The binder, an antibody Fv, covers a surface made mostly of strands on a DUF3757 domain-containing protein from Pseudomonas. There, tryptophan, tyrosine and leucine side chains lie among acidic and basic ones.

Target sequence: MKLKQLVLGVAVMLSGQAWANVTEYCPSPSDIKEAAPGVYKAPTASGDGEWYGVSQTGQGPVGEFELAIFAPHKDVEGETAIGEVLRCGYKLQKGGAVDMHFKREGVVASIETNGPWEEWNSRYYCDNKKVRGCAFKEVVRASKR

Starting design: VH: QVQLQESGPGLVKPSETLSLTCTVSGFSSDTHFSHWVRQAPGKGLEWLGVISEDNDTKYNTPFTSRLTISVDTSKNQFSLKLSSVTAADTAVYYCARGPVTSGGHWGQGTLVTVSS VL: EIVLTQSPDFQSVTPKEKVTITCRASQSVGRRLHWYQQKPDQSPKLLIKHGNELLSGIPSRFSGSGSGTDFTLTINSLEAEDAATYYCQQYGNDIITFGQGTKLEIK

Computed backbone of the complex, before any changes:
């Protein structure tokens, strides 16, 4: 608390719940950079963690977003689901594809089940190609430590 | 941009296994799901099942004991095996791919006749 | 299993007229319904997804509407090339099903 409060004190005091409720998106293609041949990274909206992917089928600049996949941790009851965004998939401009993975310690995802995420076979899918069309909320879980 | 082509025997004897392969050219993340659909002569479309590239499968209820769908990503292929066939399994078999629940890309279909 | 019942099974139609095809689901599928066109000796072609979303390259005379259990495909000002069989397809649960089909012929 004290160290985290000091480091994040201005952000926490100014927006109390913002980093616990930060809206994340599958990164826009222009934000995904090739850090090495076939290795891709993008920042998160929160600034913590990263989007990371390795293409098995190509390299070069990222093209269009195609599909996101969300796996709920438990059976979904109601209008929200808690779980993980497994990947956001993109074409590469020169052929091939890359799947970007969101990873941040102590954070899971929340989606609204009445939005662009459509359930099928116990998973949720989003193919909304609008900028920021596949959104989820970061949910910070209480840590024992 | 994605093209699909079915291949396999056009004639299968009763009680044997029908085996088909769909070869996929082109690539896109929105073609994550691979479907088999069939159409008996003069009849409507019947969905058989689906496989994701993560090897998750779902089969239509009448086929759960006889149907296996598999994927070979190294060859850009997915396959269908239908065991214990009868004349009722005579149909045109289509492979299709799409993002989740839609077949945006279809093969041309291949007729399989089950006959002695 | 969610059963889709199309109506009519068959219709002989005059060019330039409006055609309406219905699809009724045995239980709600929300908007998880697609429409396909299949011309003789051809593979099915996806026309409309999510009940009303017309795919790129499909003529604007085609439209879809409905949600829940009742869906409609409309062809405004039918053309001769629209003679085909039309199928609805649902994914409201994990088992995909098709309607029995509606065959349109030109008078």
């Amino acid at each position: 608390m004290k160290l985290k409060q000091l480091v994040l004190g201005v952000a926490v005091m100014l927006s109390g719940q913002a980093w616990a409720n930060v809206t994340e998106y599958c990164p826009s293609p222009s934000d995904i950079k090739e850090a090495a041949p076939g290795v891709y990274k993008a920042p998160t909206a929160s600034g913590d963690g990263e989007w990371y992917g390795v293409s098995q089928t190509g390299q070069g600049p990222v093209g269009e977003f195609e599909l996101a996949i969300f796996a709920p941790h438990k059976d979904v009851e109601g209008e929200t689901a808690i779980g993980e965004v497994l990947r956001c998939g993109y074409k590469l401009q020169k052929g091939g594809a890359v799947d970007m993975h969101f990873k941040r310690e102590g954070v899971v995802a929340s989606i609204e089940t009445n939005g662009p995420w459509e359930e099928w076979n116990s998973r949720y899918y989003c193919d909304n190609k609008k900028v920021r069309g596949c959104a989820f909320k970061e949910v910070v879980r209480a840590s024992k430590r | 941009q994605v093209q699909l082509q079915e291949s396999g025997p056009g004639l299968v004897k009763p009680s044997e296994t029908l085996s088909l392969t769909c070869t996929v050219s082109g690539f896109s993340s929105d073609t994550h799901f691979s479907h088999w659909v069939r159409q008996a002569p003069g009849k409507g479309l019947e969905w058989l099942g689906v496989i994701s590239e993560d090897n998750d499968t779902k089969y239509n209820t009448p086929f759960t004991s006889r149907l296996t769908i598999s994927v070979d990503t190294s060859k850009n292929q997915f396959s269908l095996k239908l065991s214990s066939v009868t004349a009722a399994d005579t149909a045109v078999y289509y492979c299709a791919r799409g993002p989740v629940t839609s077949g945006g890309h279809w093969g041309q279909g291949t007729l399989v006749t089950v006959s002695s | 299993e969610i059963v889709l019942t199309q109506s009519p099974d068959f219709q002989s139609v005059t060019p330039k007229e409006k055609v309406t095809i219905t699809c009724r689901a045995s239980q709600s599928v929300g908007r998880r319904l697609h429409w396909y066109q299949q011309k003789p000796d051809q593979s099915p072609k996806l026309l409309i997804k999510h009940g009303n979303e017309l795919l790129s390259g499909i003529p604007s005379r085609f439209s879809g509407s409905g949600s829940g259990t009742d869906f409609t495909l409309t062809i405004n000002s039918l053309e001769a090339e629209d003679a085909a069989t039309y199928y609805c397809q649902q994914y409201g649960n994990d088992i995909i099903t098709f309607g029995q089909g509606t065959k349109l012929e030109i008078k």

Numbering is sequential along each chain. At the start, CDR-H1 lies against target E66, L67 and R87, while CDR-H3 rests on target W120 and Y125, and CDR-L3 hydrogen-bonds along the target stretch from E118 to N121. All structures here are computed, and the effects of edits are judged from those modelled interfaces rather than measured.

Heavy-chain T101Y is predicted to weaken binding. This CDR-H3 threonine sits against target W120, and with tyrosine in its place the antibody cannot be positioned reliably. The ring may be too large for the space beside the tryptophan.

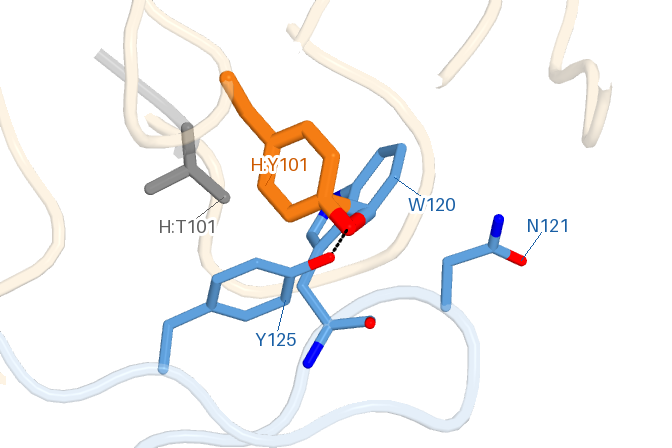
Heavy-chain T101Y beside target W120, N121 and Y125, with the old side chain gray, the new one orange and target residues blue. Throughout, dashed lines are the polar contacts of just the one model drawn; a bond that most other predictions lack is treated as absent in the text.

Light-chain D94F, in CDR-L3, is also predicted to weaken binding. The aspartate lies against target N121 and hydrogen-bonds to its backbone, whereas the variant has no dependable docking. A bulky, nonpolar ring plausibly fits this polar loop poorly.

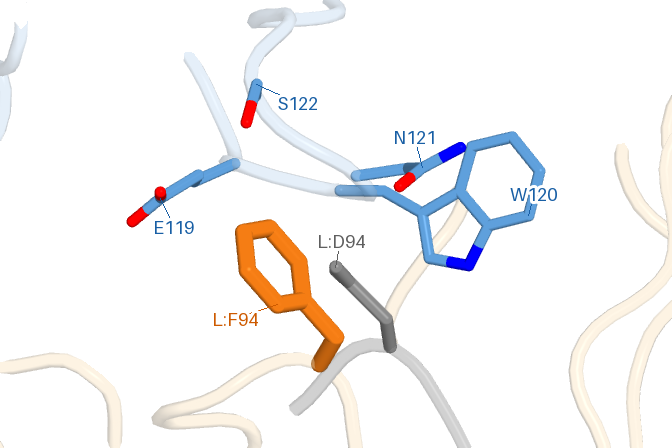
Light-chain D94F beside target E119, W120, N121 and S122.

Heavy-chain D56E leaves predicted binding about the same. Either acid at this CDR-H2 position only grazes target R123, so the added length seems to offer little. A salt bridge appears between heavy-chain E53 and target R87, but the edit is not kept.

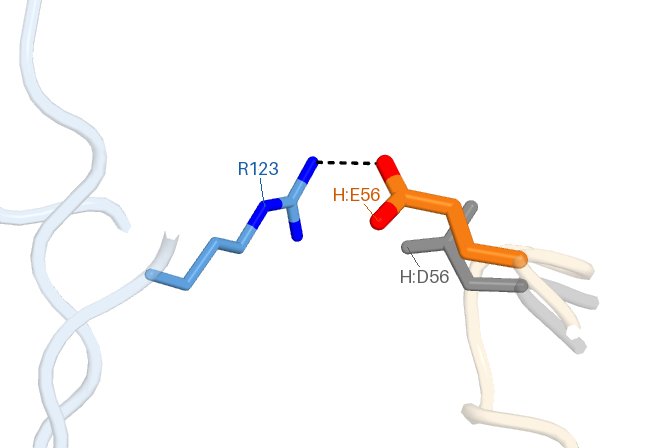
Heavy-chain D56E beside target R123.

With light-chain R32S, predicted binding is essentially unchanged. The CDR-L1 arginine only brushes target E119, while serine hydrogen-bonds to target E118. In this pose, a small polar residue apparently serves as well as a long, charged one.

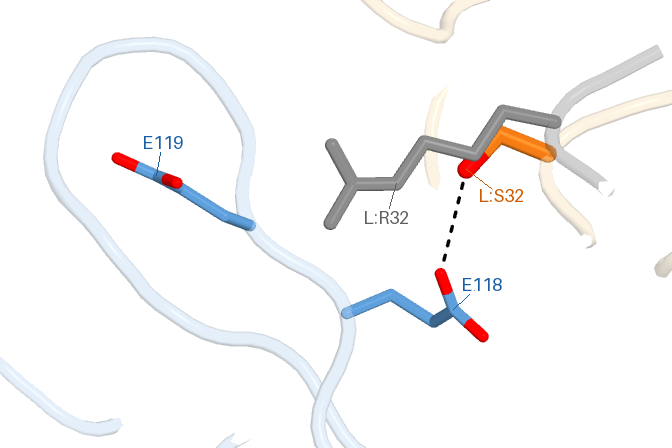
Light-chain R32S beside target E118 and E119.

At the same position, light-chain R32L is predicted to weaken binding. The faint contact with target E119 gives way to an uncertain placement of the whole antibody. Unlike arginine or serine, leucine offers no side-chain hydrogen bond, which may make it a poor neighbour for two glutamates.

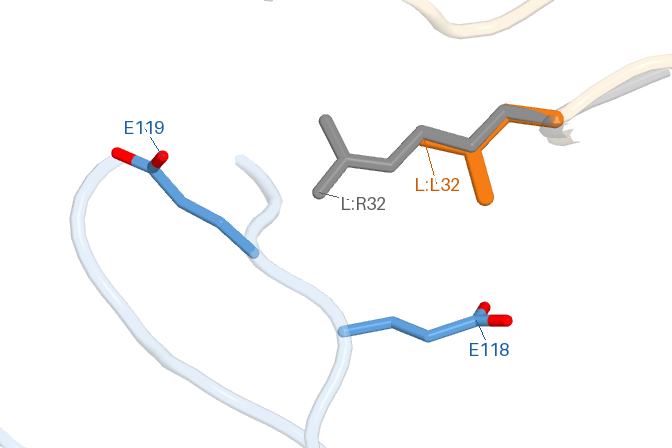
Light-chain R32L near target E118 and E119, with the variant laid onto the earlier pose.

Light-chain D94I makes little difference to predicted binding. Isoleucine gives up the hydrogen bond to target N121 and only skims that residue and W120. Meanwhile, heavy-chain E53 replaces heavy-chain D54 as the partner of target R87, and heavy-chain T101 leaves target W120. Since this nonpolar residue is tolerated, phenylalanine's difficulty may lie in its size or shape.

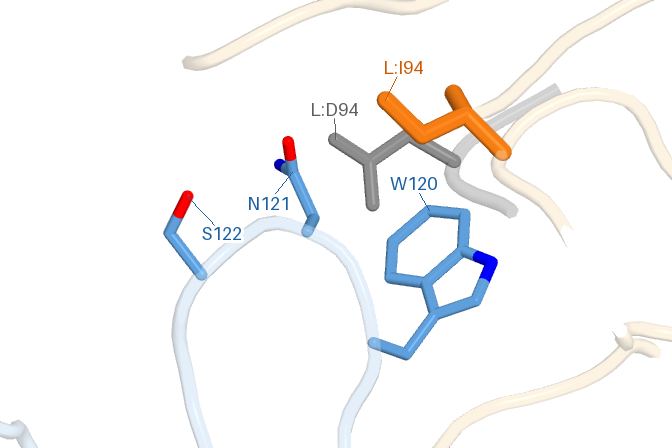
Light-chain D94I beside target W120, N121 and S122.

Heavy-chain S28D is predicted neither to strengthen nor to weaken binding. The CDR-H1 serine hydrogen-bonds to target E66, whereas aspartate lies against target K91, a more natural neighbour for an acid. Heavy-chain S29 loses its packing against target E66, but light-chain R32 and I96 gain contact with target E118 and W120, respectively, perhaps balancing the losses.

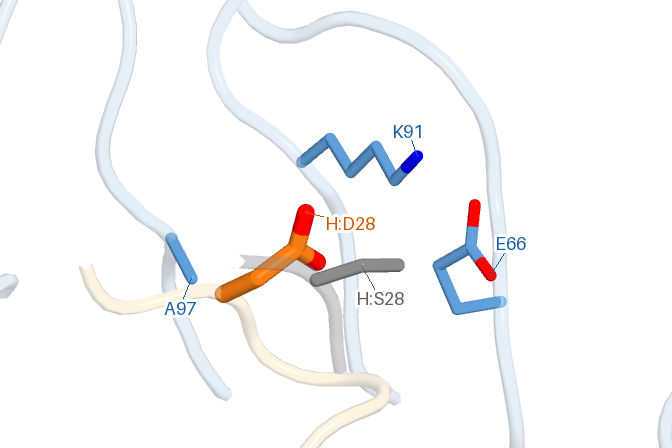
Heavy-chain S28D among target E66, K91 and A97.

In CDR-H3, heavy-chain V100E is predicted to weaken binding. Valine rests on target Y125, and the glutamate variant yields no trustworthy arrangement. The likely cost is placing a negative charge against a hydrophobic patch, near target D127. The starting design is still the running best.

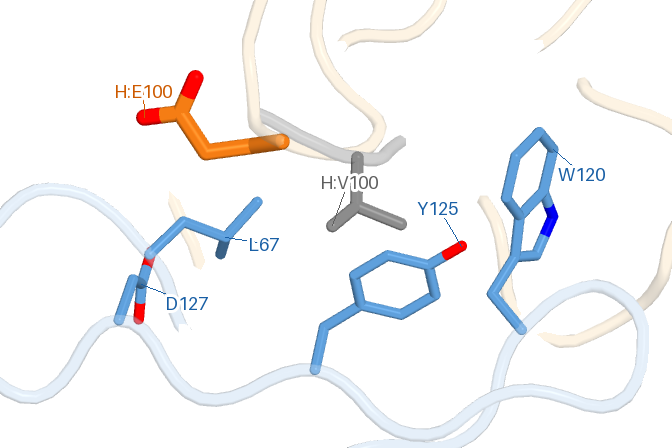
Heavy-chain V100E among target L67, W120, Y125 and D127.

Heavy-chain D30S is predicted to strengthen binding, and this variant becomes the running best. The CDR-H1 aspartate sits against another acid, target E66; the neutral serine instead hydrogen-bonds to target D99. Relief of repulsion is a reasonable explanation, though the pose also shifts. Heavy-chain T31 now meets target L67, and light-chain R32 hydrogen-bonds to the backbone of target E119. Against these gains, salt bridges to target R123 and D127 are lost, and light-chain D94 approaches the like charge of target E119.

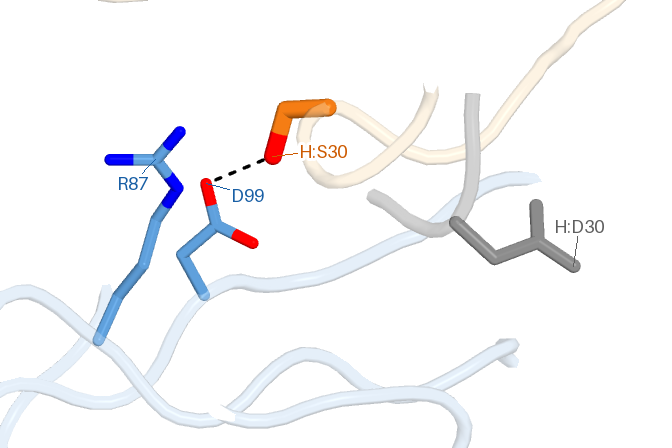
Heavy-chain D30S beside target R87 and D99, with the old binder laid onto the new pose.

Adding heavy-chain P99I is predicted to strengthen binding further. The CDR-H3 proline makes no consistent contact, but isoleucine reaches target L67, probably extending the hydrophobic centre of the interface. Heavy-chain T57 also gains a backbone hydrogen bond to target N121. The running best now carries heavy-chain D30S/P99I.

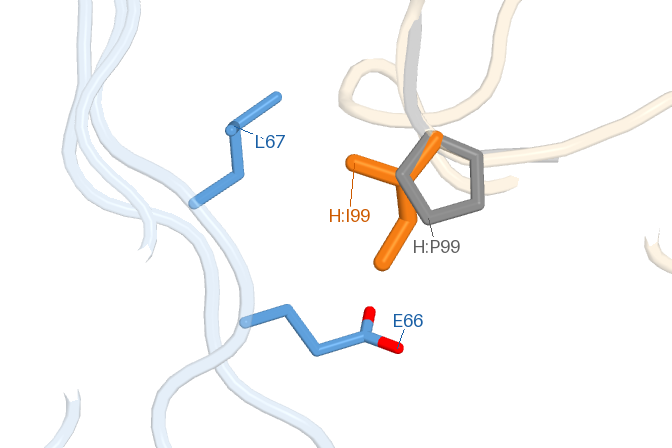
Heavy-chain P99I beside target E66 and L67.

Predicted binding weakens with heavy-chain K58V. The CDR-H2 lysine lies against target N121, and valine touches both that residue and target W120. Despite this and other added contacts, heavy-chain T57 loses its hydrogen bond and light-chain E53 comes close to target D127, another acid. Those costs may outweigh the extra packing.

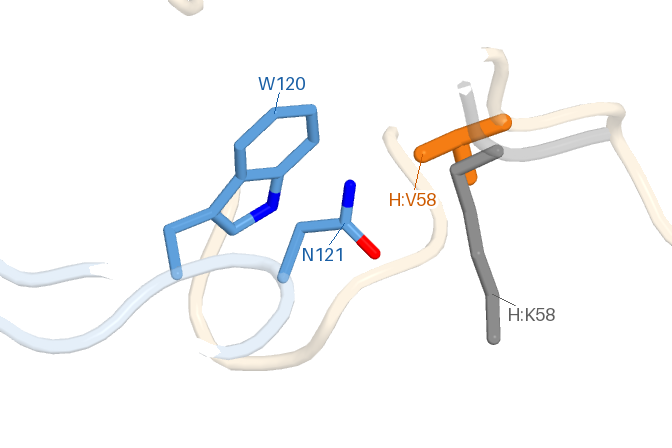
Heavy-chain K58V beside target W120 and N121.

Heavy-chain S52L, also in CDR-H2, is predicted to weaken binding. Neither side chain engages the target steadily, so the effect looks indirect. Target R87 loses bonds to heavy-chain S30 and D54, and heavy-chain D54 replaces heavy-chain D56 at target R123. The larger leucine may disturb a loop that otherwise pairs an acid with each arginine.

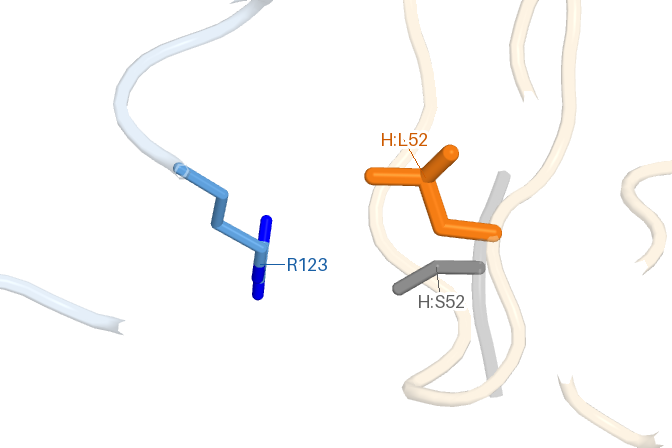
Heavy-chain S52L near target R123.

Light-chain N52S has no appreciable effect on predicted binding and is not kept. Neither residue at this CDR-L2 position holds a contact with the target, so there is presumably little to gain or lose.

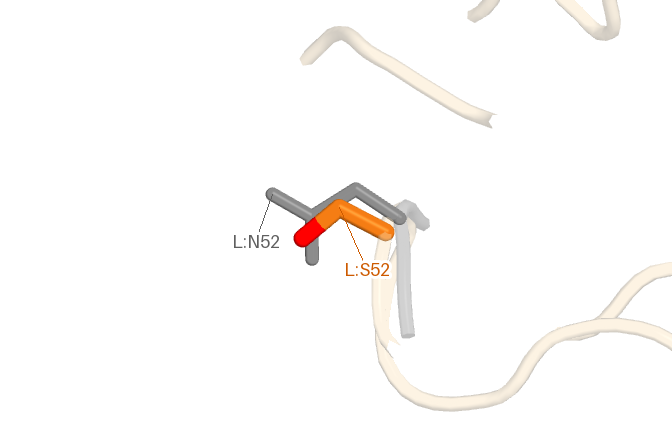
Light-chain N52S, with no target residue close enough to be drawn.

Light-chain R32S, now made on the heavy-chain D30S/P99I background, is predicted to weaken binding. Here the arginine lies along target E118, forms a salt bridge with it and hydrogen-bonds to the backbone of target E119. Serine keeps none of this, and light-chain Y91 also loses its packing against target E118. An edit that is neutral in the starting design thus becomes costly, probably because the arginine has more to do in the shifted pose.

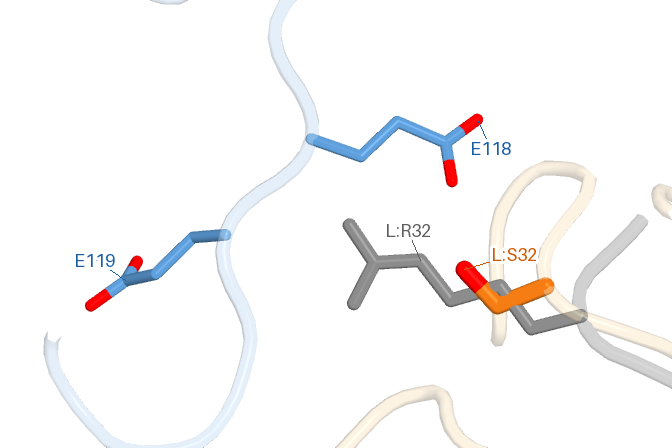
Light-chain R32S near target E118 and E119.

The variant with heavy-chain T31R is predicted to bind more weakly. The CDR-H1 threonine touches target L67; arginine retains that contact, reaches target G89 and forms salt bridges with target E66 and D99. Elsewhere the changes are mixed, with further salt bridges gained but hydrogen bonds from heavy-chain T57 and light-chain R32 lost. The contacts do not readily explain this outcome.

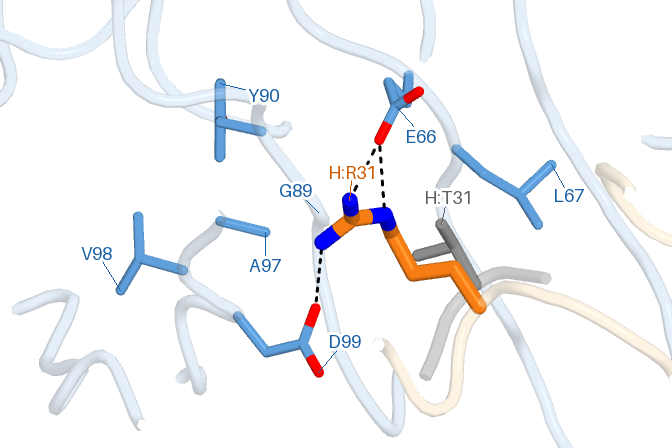
Heavy-chain T31R among target E66, L67, G89 and D99.

Light-chain D94T is predicted to weaken binding. Threonine stays against target N121 and removes the like charge near target E119, but target N121 loses its hydrogen bonds with both this position and heavy-chain T57. Those bonds may matter more than the repulsion in this pose, although isoleucine manages without the aspartate's bond in the starting design.

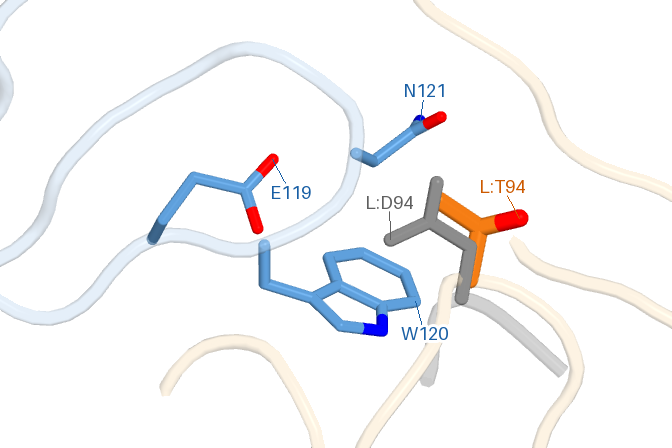
Light-chain D94T beside target E119, W120 and N121.

Light-chain Y91S is predicted to weaken binding greatly. The CDR-L3 tyrosine hydrogen-bonds to target E118 and presses against both that residue and target W120. Serine holds neither, and the antibody adopts a different pose. This suggests that the ring is an anchor, supplying packing surface while carrying its hydroxyl out to the glutamate.

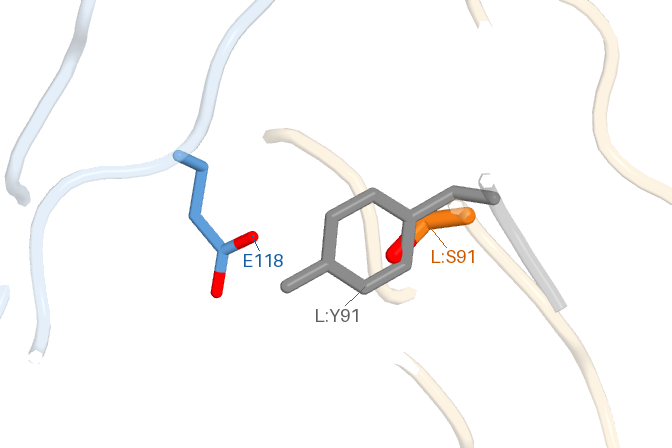
Light-chain Y91S near target E118, with the old binder laid onto the new pose.

The best design overall carries heavy-chain D30S/P99I. It is predicted to bind far more strongly than the starting design, with moderate confidence in its modelled interface.

Final design: VH: QVQLQESGPGLVKPSETLSLTCTVSGFSSSTHFSHWVRQAPGKGLEWLGVISEDNDTKYNTPFTSRLTISVDTSKNQFSLKLSSVTAADTAVYYCARGIVTSGGHWGQGTLVTVSS VL: EIVLTQSPDFQSVTPKEKVTITCRASQSVGRRLHWYQQKPDQSPKLLIKHGNELLSGIPSRFSGSGSGTDFTLTINSLEAEDAATYYCQQYGNDIITFGQGTKLEIK

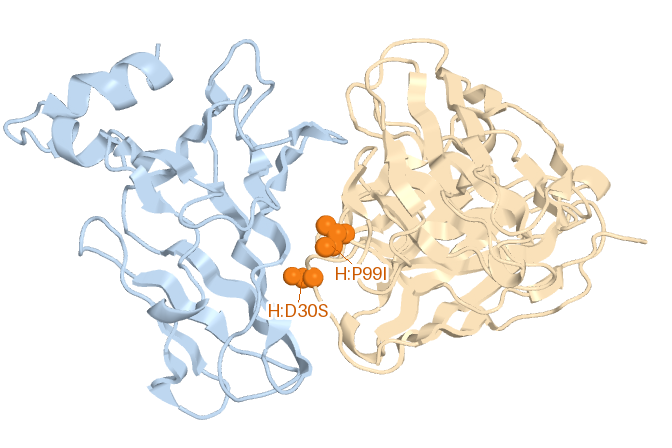
The whole final complex, with the target pale blue, the binder pale orange and the heavy-chain D30S/P99I side chains as orange spheres.

The predictions favor a binder that covers target L67, W120 and Y125 with closely fitting, uncharged side chains. Heavy-chain I99 and T31 meet the leucine, while heavy-chain F33, V50, V100 and T101 and light-chain I96 cover the aromatic pair. Light-chain Y91 appears especially important, linking that patch to target E118.

Around this centre, they favor a small, neutral hydrogen-bonding residue at heavy-chain 30, acids at heavy-chain 54 and 56 facing target R87 and R123, arginine at light-chain 32 facing target E118, and aspartate at light-chain 94 and lysine at heavy-chain 58 beside target N121. They disfavor acids at heavy-chain 30 and 100, bulky replacements at heavy-chain 31, 52 and 101, leucine at light-chain 32, phenylalanine at light-chain 94 and, above all, loss of the tyrosine at light-chain 91.